The target is Group-specific protein from Bacillota: MTKTPEPNWQPISALSMIANMIDNQLEDTNEQYTQLLEVNQQPCVLDDYTVCRIIQLHTDQLEFIPIYKKQLEKWQIEVHLTLTQQNEITRLQKQVEQWENVSTDILHLASILKEKTIEKILSKSDLELGIHSLQKYYNSKRYY

The starting antibody Fv, numbered sequentially along each chain: VH: QVQLQESGPGLVKPSETLSLTCTVSGFSISDAQGHWVRQAPGKGLEWLGVIDGGGETVYNTPFTSRLTISVDTSKNQFSLKLSSVTAADTAVYYCARFLRLGLDHWGQGTLVTVSS VL: EIVLTQSPDFQSVTPKEKVTITCRASQSIRKNLHWYQQKPDQSPKLLIKHANILESGIPSRFSGSGSGTDFTLTINSLEAEDAATYYCQQNDSSIYTFGQGTKLEIK

A model of the two together, with the target as the first chain:
């Protein structure tokens, strides 16, 4: 069976760096979820490629989130923490859980949006296919 | 051997300040957290607050206006002051150590009675 | 405030039997839960830390399990000296809380 390589566990001196990574990822994830909720009211905006890229991104994030959870737990178990460090780790554990929840919600919403893409809704007319091709080109440049 | 020992007056008058000191040995308080926990007669454990070696504190919400915890790392001691005491503050007071997980060592406790 | 609710409040138990005590948290506390034993006229003693790690010097008949909101302390084959009050305690918040306690008596 496949064995996952051991992560490069970080010393407690990296706490502020890890905190910034977690906080920024949650903020970006929350913003993306808000955007997808708005798009769900207007399902013709996203193409198949964009929806698949969103799914892949959050699938990858959900694979990494357990590593962040374990790093925070290892510091709790192995390090004599100051009160400031201990409180920051507890705060970050809550942030990671929120990040996990929102990423899971994004995957659920993306599965719904996958059935409402421009290709699936507008595939019935030649003009609409032409518009869709232009939007797909434009959207892929924006997200890369 | 890790030891903690509470000391201070066992009788305090209402409205005055309860003052206790925890003397530790077998470890440096600068490398650990000092906690105060109390237990009223026949009741459960009530967490009061904590101080770390750098002097940073957290107090339980009901006590934020009356409680002061301090540390003297040169004497390997940390202390509790609880102002404006009433009969409701009658309890056994424990000091305890937190190092990584749980309160792993406790003092023997000292009974403080608040009585006119 | 994170409230810890223990069950039962009181239990009378025959020696050599298995005893289970539960602790339920009002919100997820991950594995940031610890168990203490307090014998009559003694200080509390740490038994189990981080939900399931046995403290050094504690007999192997004690074990802990759970995460999130539901936690269990188990005593396999109760001994007479286990007559005590048992407390759970969380430090998932910067303000620590204890459960109300579970008193075990031996018949």
């Amino acid at each position: 069976m496949t064995k996952t390589p051991e992560p490069n566990w970080q010393p407690i001196s990296a706490l502020s760096m890890i905190a910034n990574m977690i906080d920024n990822q949650l903020e970006d994830t929350n913003e993306q979820y808000t955007q997808l909720l708005e798009v769900n009211q207007q399902p013709c905006v996203l193409d198949d490629y964009t929806v698949c890229r969103i799914i892949q991104l959050h699938t990858d994030q959900l694979e990494f989130i357990p590593i962040y959870k374990k790093q925070l737990e290892k510091w709790q178990i192995e390090v004599h923490l100051t009160l400031t460090q201990q409180n920051e780790i507890t705060r970050l554990q809550k942030q990671v859980e929120q990040w996990e929840n929102v990423s899971t919600d994004i995957l659920h919403l993306a599965s719904i949006l996958k059935e409402k893409t421009i290709e699936k809704i507008l595939s019935k007319s030649d003009l609409e296919l032409g518009i869709h091709s232009l939007q797909k080109y434009y959207n892929s440049k924006r997200y890369y | 051997q890790v030891q903690l020992q509470e000391s201070g007056p066992g009788l305090v008058k209402p409205s005055e300040t309860l003052s206790l000191t925890c003397t530790v040995s077998g470890f440096s308080i600068s490398d650990a957290q000092g906690h105060w926990v109390r237990q009223a007669p026949g009741k459960g454990l009530e967490w009061l607050g904590v101080i770390d070696g750098g002097g940073e504190t957290v107090y339980n919400t009901p006590f934020t206006s009356r409680l002061t915890i301090s540390v003297d790392t040169s004497k390997n001691q940390f202390s509790l002051k609880l102002s404006s005491v009433t009969a409701a503050d009658t309890a056994v007071y424990y000091c305890a150590r937190f190092l990584r997980l749980g309160l792993d060592h406790w003092g023997q406790g000292t009974l403080v009675t608040v009585s006119s | 405030e994170i409230v810890l609710t223990q069950s039962p409040d009181f239990q009378s138990v025959t020696p050599k039997e298995k005893v289970t005590i539960t602790c339920r948290a009002s919100q997820s506390i991950r594995k940031n839960l610890h168990w203490y034993q307090q014998k009559p006229d003694q200080s509390p003693k740490l038994l189990i830390k981080h939900a399931n790690i046995l403290e050094s010097g504690i007999p192997s008949r004690f074990s802990g399990s759970g995460s999130g909101t539901d936690f269990t302390l188990t005593i396999n084959s109760l001994e007479a000296e286990d007559a005590a009050t048992y407390y759970c305690q969380q430090n998932d918040s910067s303000i620590y809380t204890f459960g109300q306690g579970t008193k075990l008596e031996i018949k």

All structures and binding effects here are computed rather than measured.

## Round 1

If heavy-chain I51M+F98Y is made, predicted binding is comparable. Position 51 has no steady target contact with either side chain, and Tyr98 rests against target Gln86 as Phe98 does. Light-chain Asn32 gains a hydrogen bond to target Gln93, without evident benefit. The starting design remains the parent sequence, on which the next round builds.

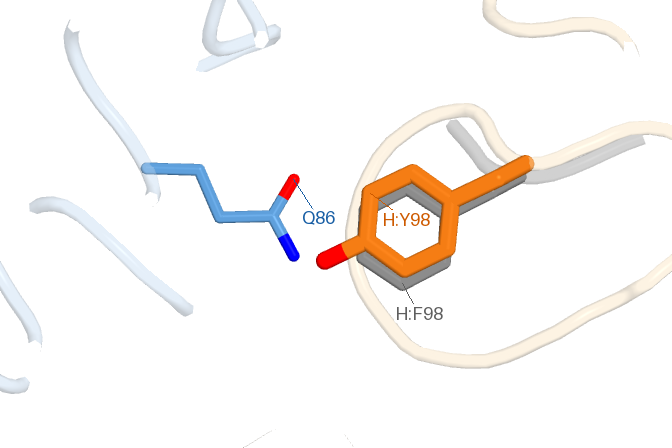
Heavy-chain F98Y beside target Gln86, with the old side chain gray, the new one orange and the target residue blue. Dashes in these pictures mark polar contacts in a single prediction; only those that persist from model to model count as bonds in the text.

## Round 2

As a result of heavy-chain L101M + light-chain D92W, predicted affinity increases. Met101 keeps leucine's contact with target Ile77. Asp92 only grazes target Thr90 and Lys94, whereas the broad Trp92 ring lies against both and Gln93. That added surface may outweigh contacts lost elsewhere with target Gln76, Gln86 and Gln93, though neither mutation is tested alone. Both enter the parent sequence.

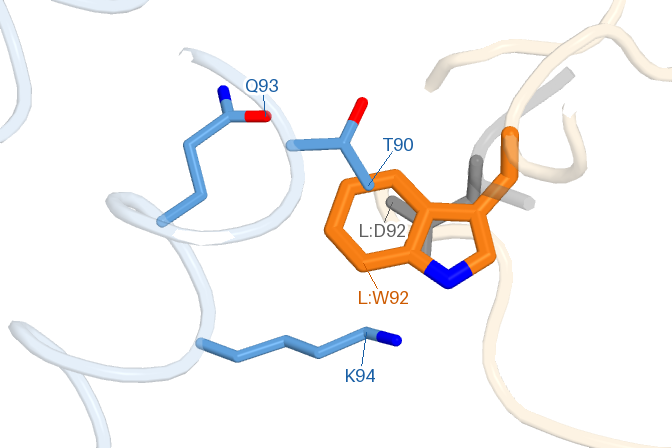
Light-chain D92W with target Thr90, Gln93 and Lys94.

## Round 3

Given light-chain H50K, the model expects greatly diminished binding. His50 hydrogen-bonds to target Glu73 and sits against Glu73 and Ile77; with lysine, the antibody cannot be placed reliably. A positive charge near glutamate looks attractive, but a flexible chain probably cannot reproduce the ring's fit. His50 stays.

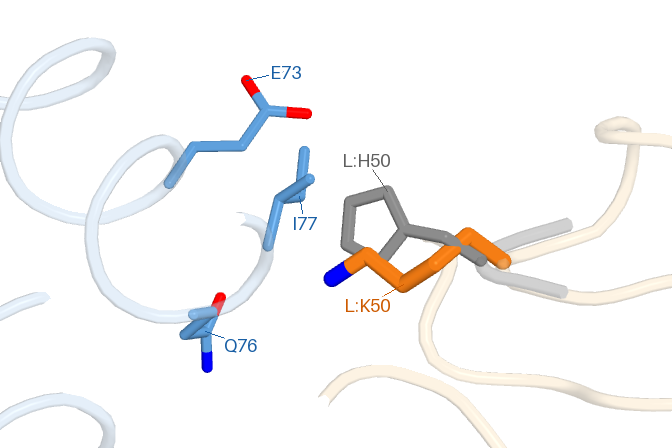
Light-chain H50K with target Glu73, Gln76 and Ile77.

## Round 4

In the computational screen, heavy-chain Q33N is predicted to strengthen binding. Asparagine, one methylene shorter, keeps the hydrogen bond to the target's Leu81 backbone but gives up contact with Leu83 and a hydrogen bond to Gln86. Heavy-chain Glu56 also loses its bond to target Thr84. These losses do not explain the gain. Asn33 joins the parent sequence.

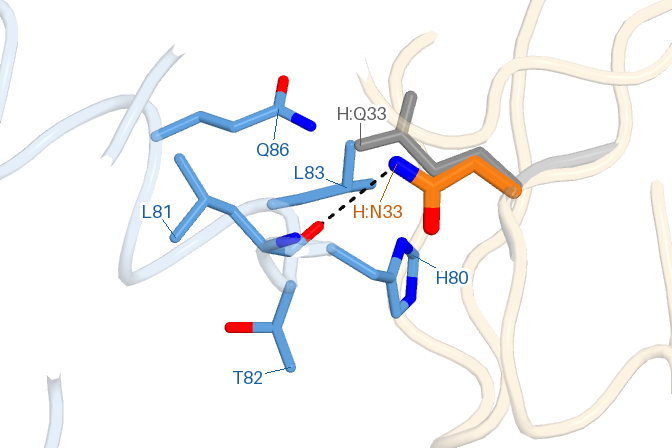
Heavy-chain Q33N with target Leu81, Leu83 and Gln86.

## Round 5

When light-chain N32Y is introduced into the parent sequence, modelled binding declines. Asn32 hardly reaches target Gln76, while tyrosine presses against it and hydrogen-bonds to both Gln76 and Gln93. Accommodating the large ring may cost more than these bonds return. The mutation is dropped.

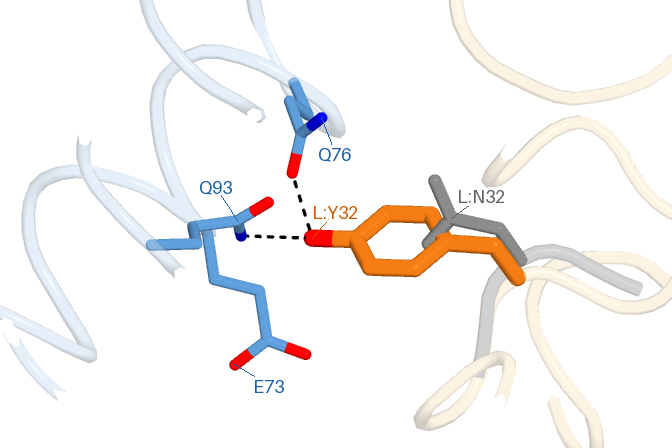
Light-chain N32Y with target Glu73, Gln76 and Gln93.

## Round 6

If heavy-chain D52S is made, binding is predicted to be far poorer. Asp52 nestles against target Leu83 and hydrogen-bonds to its backbone, and the serine variant yields no dependable complex. A carboxylate is a good acceptor for a backbone NH, a role the shorter, neutral serine may fill poorly. Asp52 stays.

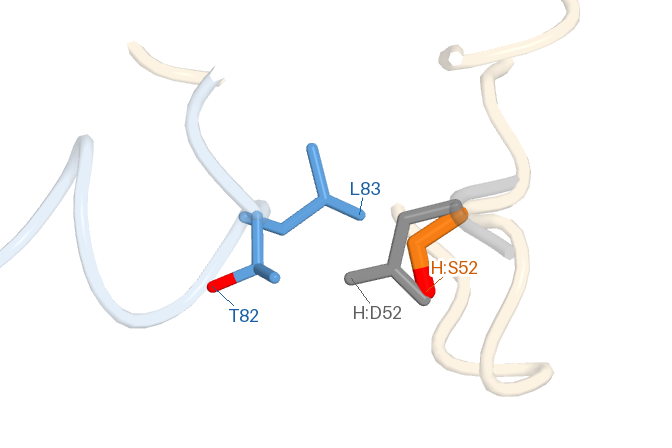
Heavy-chain D52S laid onto the parent pose, with target Thr82 and Leu83.

## Round 7

With light-chain N32Q, predicted affinity holds. The longer amide reaches target Gln76 and forms a hydrogen bond. Meanwhile, heavy-chain Arg100 trades contact with target Val79 for a bond to the Glu78 backbone. The rearrangement brings no net advantage, so the parent sequence is unchanged.

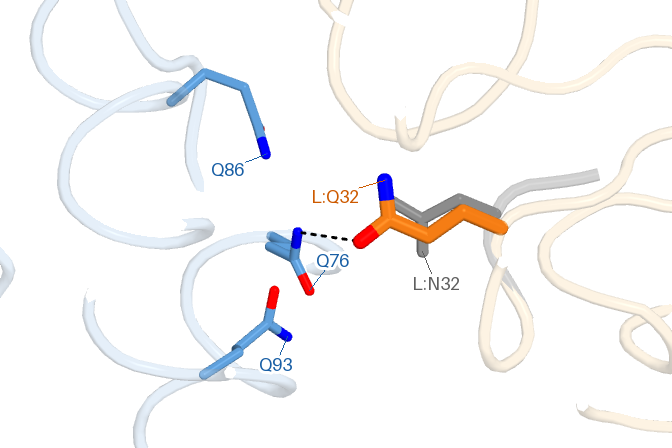
Light-chain N32Q with target Gln76, Gln86 and Gln93.

## Round 8

Given light-chain R30G+W92E, the model expects sharply diminished binding. Glycine removes Arg30's salt bridge to target Glu97. Glu92 still touches target Thr90 and forms a salt bridge with Lys94, but loses tryptophan's packing against Gln93 and Lys94. Neither the new charge pair nor a bond from light-chain Asn32 to target Gln76 appears to compensate. The damage cannot be apportioned, and both mutations are discarded.

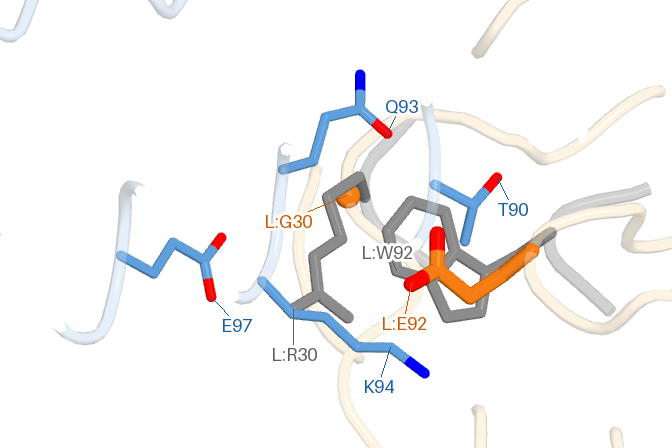
Light-chain R30G+W92E with target Thr90, Gln93, Lys94 and Glu97.

## Round 9

The screen predicts that heavy-chain A32H weakens binding. Histidine leans on target His80, which alanine only brushes, but the backbone of heavy-chain Leu99 loses its hydrogen bond to that residue. Heavy-chain Arg100 shifts its contacts as in round 7. The ring may be disturbing a better arrangement among its neighbors, and Ala32 is kept.

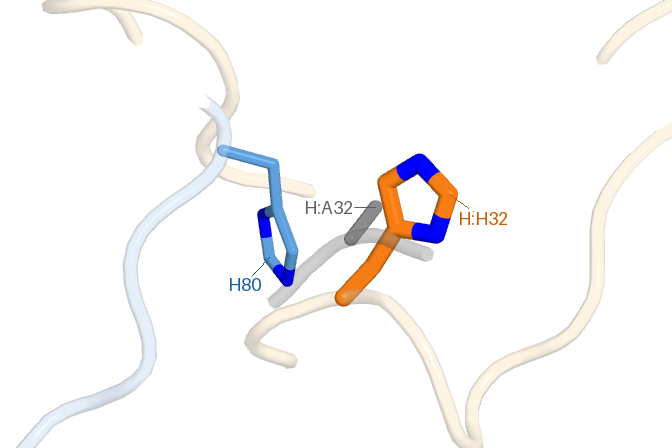
Heavy-chain A32H with target His80.

## Round 10

When heavy-chain D52Y + light-chain N32K is introduced, modelled binding declines steeply, and no reliable complex emerges. Tyrosine removes the carboxylate that bonds to the target's Leu83 backbone, while lysine replaces a residue that only skims target Gln76. Round 6 makes position 52 the likelier cause, although lysine may contribute. Neither is carried forward.

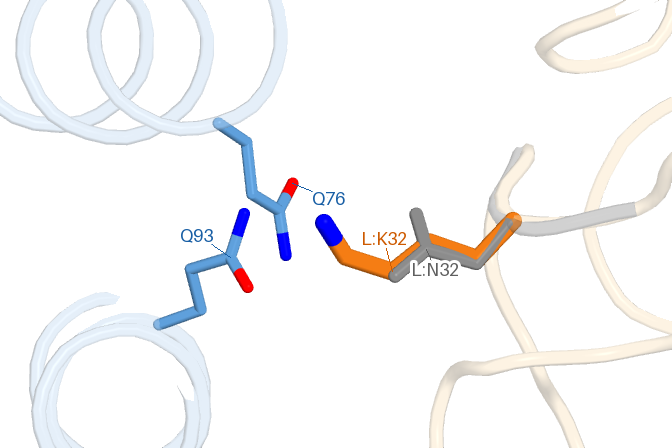
Light-chain N32K laid onto the parent pose, with target Gln76 and Gln93.

## Round 11

If heavy-chain D52F + light-chain Y96Q is made, expected binding is far poorer, and the antibody's placement becomes uncertain. Phenylalanine's side chain cannot reproduce aspartate's hydrogen bond to target Leu83. Tyr96 has only marginal contact with target Gln86, but its separate effect is unknown. The parent sequence stands.

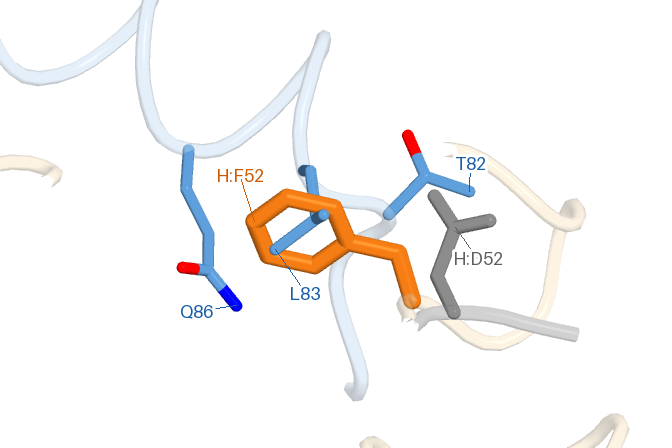
Heavy-chain D52F laid onto the parent pose, with target Thr82, Leu83 and Gln86.

## Round 12

As a result of heavy-chain G34W, predicted affinity increases. Neither residue makes steady contact with the target, so the contacts offer no explanation. Tryptophan might fill space within the antibody and steady the loop carrying heavy-chain Asn33. Trp34 enters the parent sequence.

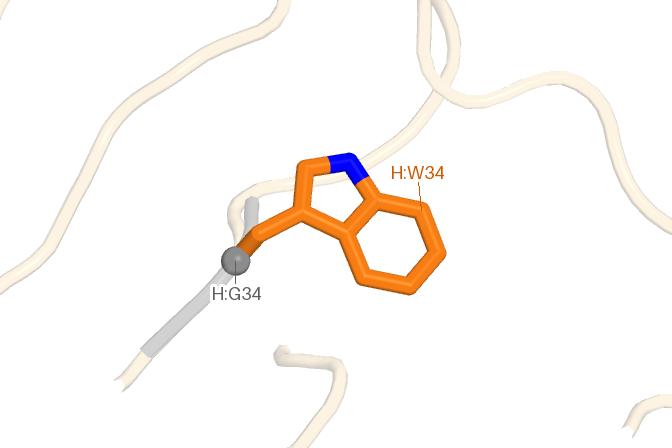
Heavy-chain G34W, with no target residue close enough to draw.

## Round 13

Given heavy-chain A32L+D52L, the model expects greatly diminished binding and finds no trustworthy pose. Leu32 adds bulk where alanine just reaches target His80, and Leu52 has no polar group for the target's Leu83 backbone. Both positions have already been sensitive to mutation, so either could contribute. Both mutations are dropped.

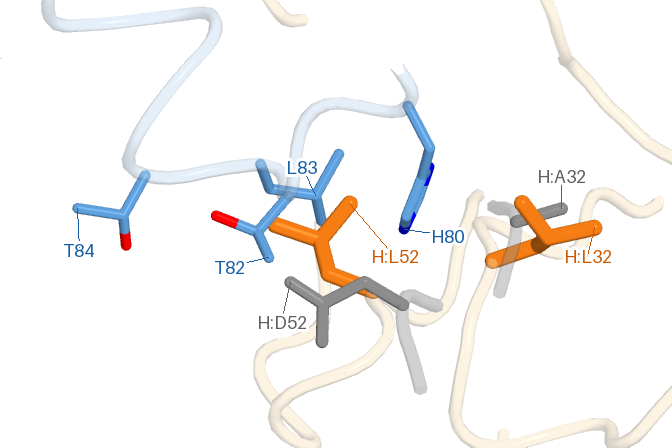
Heavy-chain A32L+D52L laid onto the parent pose, with target His80, Thr82, Leu83 and Thr84.

## Round 14

In the screen, light-chain R30Q is predicted to leave binding about unchanged. A hydrogen bond replaces the salt bridge to target Glu97, while heavy-chain Glu56 and light-chain Asn32 regain bonds to target Thr84 and Gln76, respectively. A positive charge at position 30 therefore seems dispensable. With no gain, the parent sequence keeps Arg30.

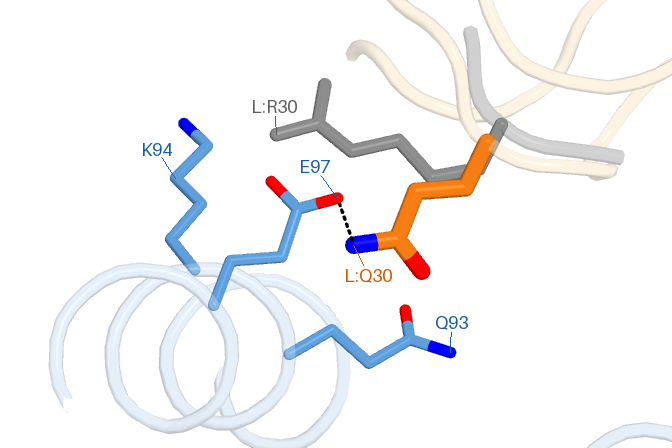
Light-chain R30Q with target Gln93, Lys94 and Glu97.

## Round 15

When heavy-chain D52L is introduced alone, modelled binding falls sharply and the complex is again uncertain. This mutation is thus enough to account for round 13. Leucine branches like aspartate, which suggests that shape cannot substitute for the polar bond to the target's Leu83 backbone. Asp52 is retained.

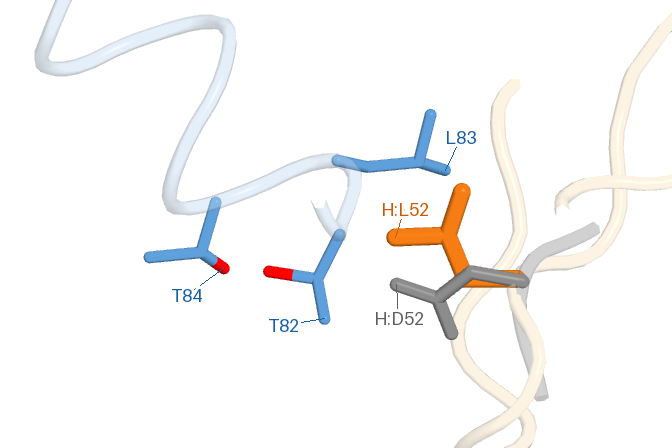
Heavy-chain D52L laid onto the parent pose, with target Thr82, Leu83 and Thr84.

## Round 16

If heavy-chain R100L is made, predicted binding is far poorer. Arg100 stretches along target Ile77, Glu78 and Val79, where a helix gives way to a loop; the leucine variant has no convincing placement. Leucine probably lacks the reach, and perhaps the positive charge, that suits this acidic helix end. Arg100 stays.

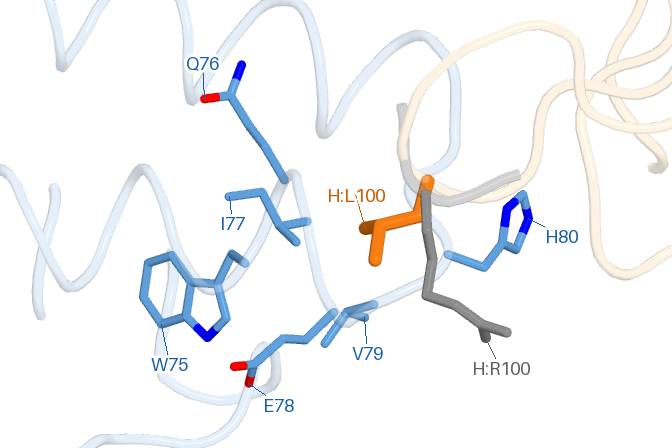
Heavy-chain R100L laid onto the parent pose, with target Trp75 through His80.

## Round 17

With light-chain N32L, predicted affinity holds. Leucine settles against target Gln76, whereas asparagine only grazes Gln76 and Gln86. As with glutamine, a medium-sized replacement seems tolerated, but closer contact earns nothing. The parent sequence is unchanged.

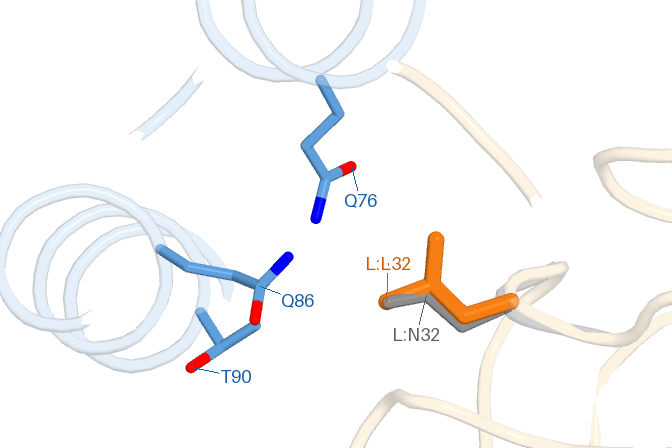
Light-chain N32L with target Gln76, Gln86 and Thr90.

## What the target wants

The best design carries heavy-chain Q33N+G34W+L101M and light-chain D92W. It has a confidently modelled interface and is predicted to bind far better than the start.

Its sequence: VH: QVQLQESGPGLVKPSETLSLTCTVSGFSISDANWHWVRQAPGKGLEWLGVIDGGGETVYNTPFTSRLTISVDTSKNQFSLKLSSVTAADTAVYYCARFLRMGLDHWGQGTLVTVSS VL: EIVLTQSPDFQSVTPKEKVTITCRASQSIRKNLHWYQQKPDQSPKLLIKHANILESGIPSRFSGSGSGTDFTLTINSLEAEDAATYYCQQNWSSIYTFGQGTKLEIK

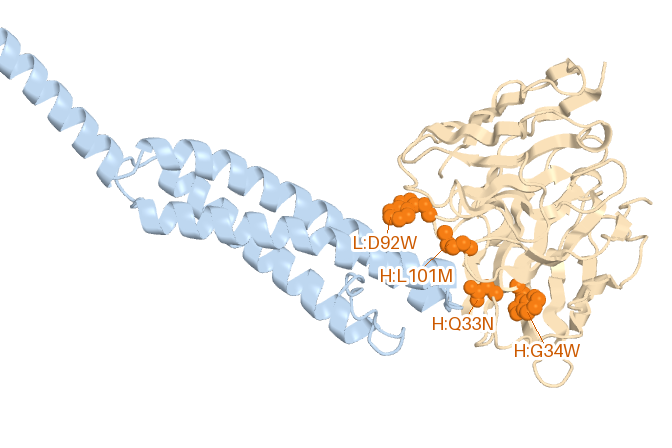
The final complex, with the target pale blue, the antibody pale orange and side chains that differ from the start as orange spheres.

The predictions favor keeping three anchors: heavy-chain Asp52 as a hydrogen-bond acceptor for the target's Leu83 backbone, the long heavy-chain Arg100 along target Ile77 to Val79, and the light-chain His50 ring against target Glu73 and Ile77. Every replacement tried at these positions greatly weakens predicted binding.

Around them, the favored design covers target Leu83 with heavy-chain Val50, and target Ile77 with heavy-chain Met101 and light-chain Ile53, all nonpolar. Heavy-chain Asp31 and Leu99 meet target His80. The predictions prefer a short amide at heavy-chain 33, facing the target's Leu81 backbone, and tryptophan over glycine at heavy-chain 34, despite its lack of steady target contact. Along the target helix from Thr90 to Glu97, they appear to favor a broad aromatic at light-chain 92, though it is never tested alone, and accept arginine or glutamine at light-chain 30.

They disfavor histidine at heavy-chain 32, tyrosine at light-chain 32, and removing light-chain Arg30 and Trp92 together. At both positions 32, a ring adds contact with the target yet lowers predicted affinity, so extra contact alone is a poor guide to a better design.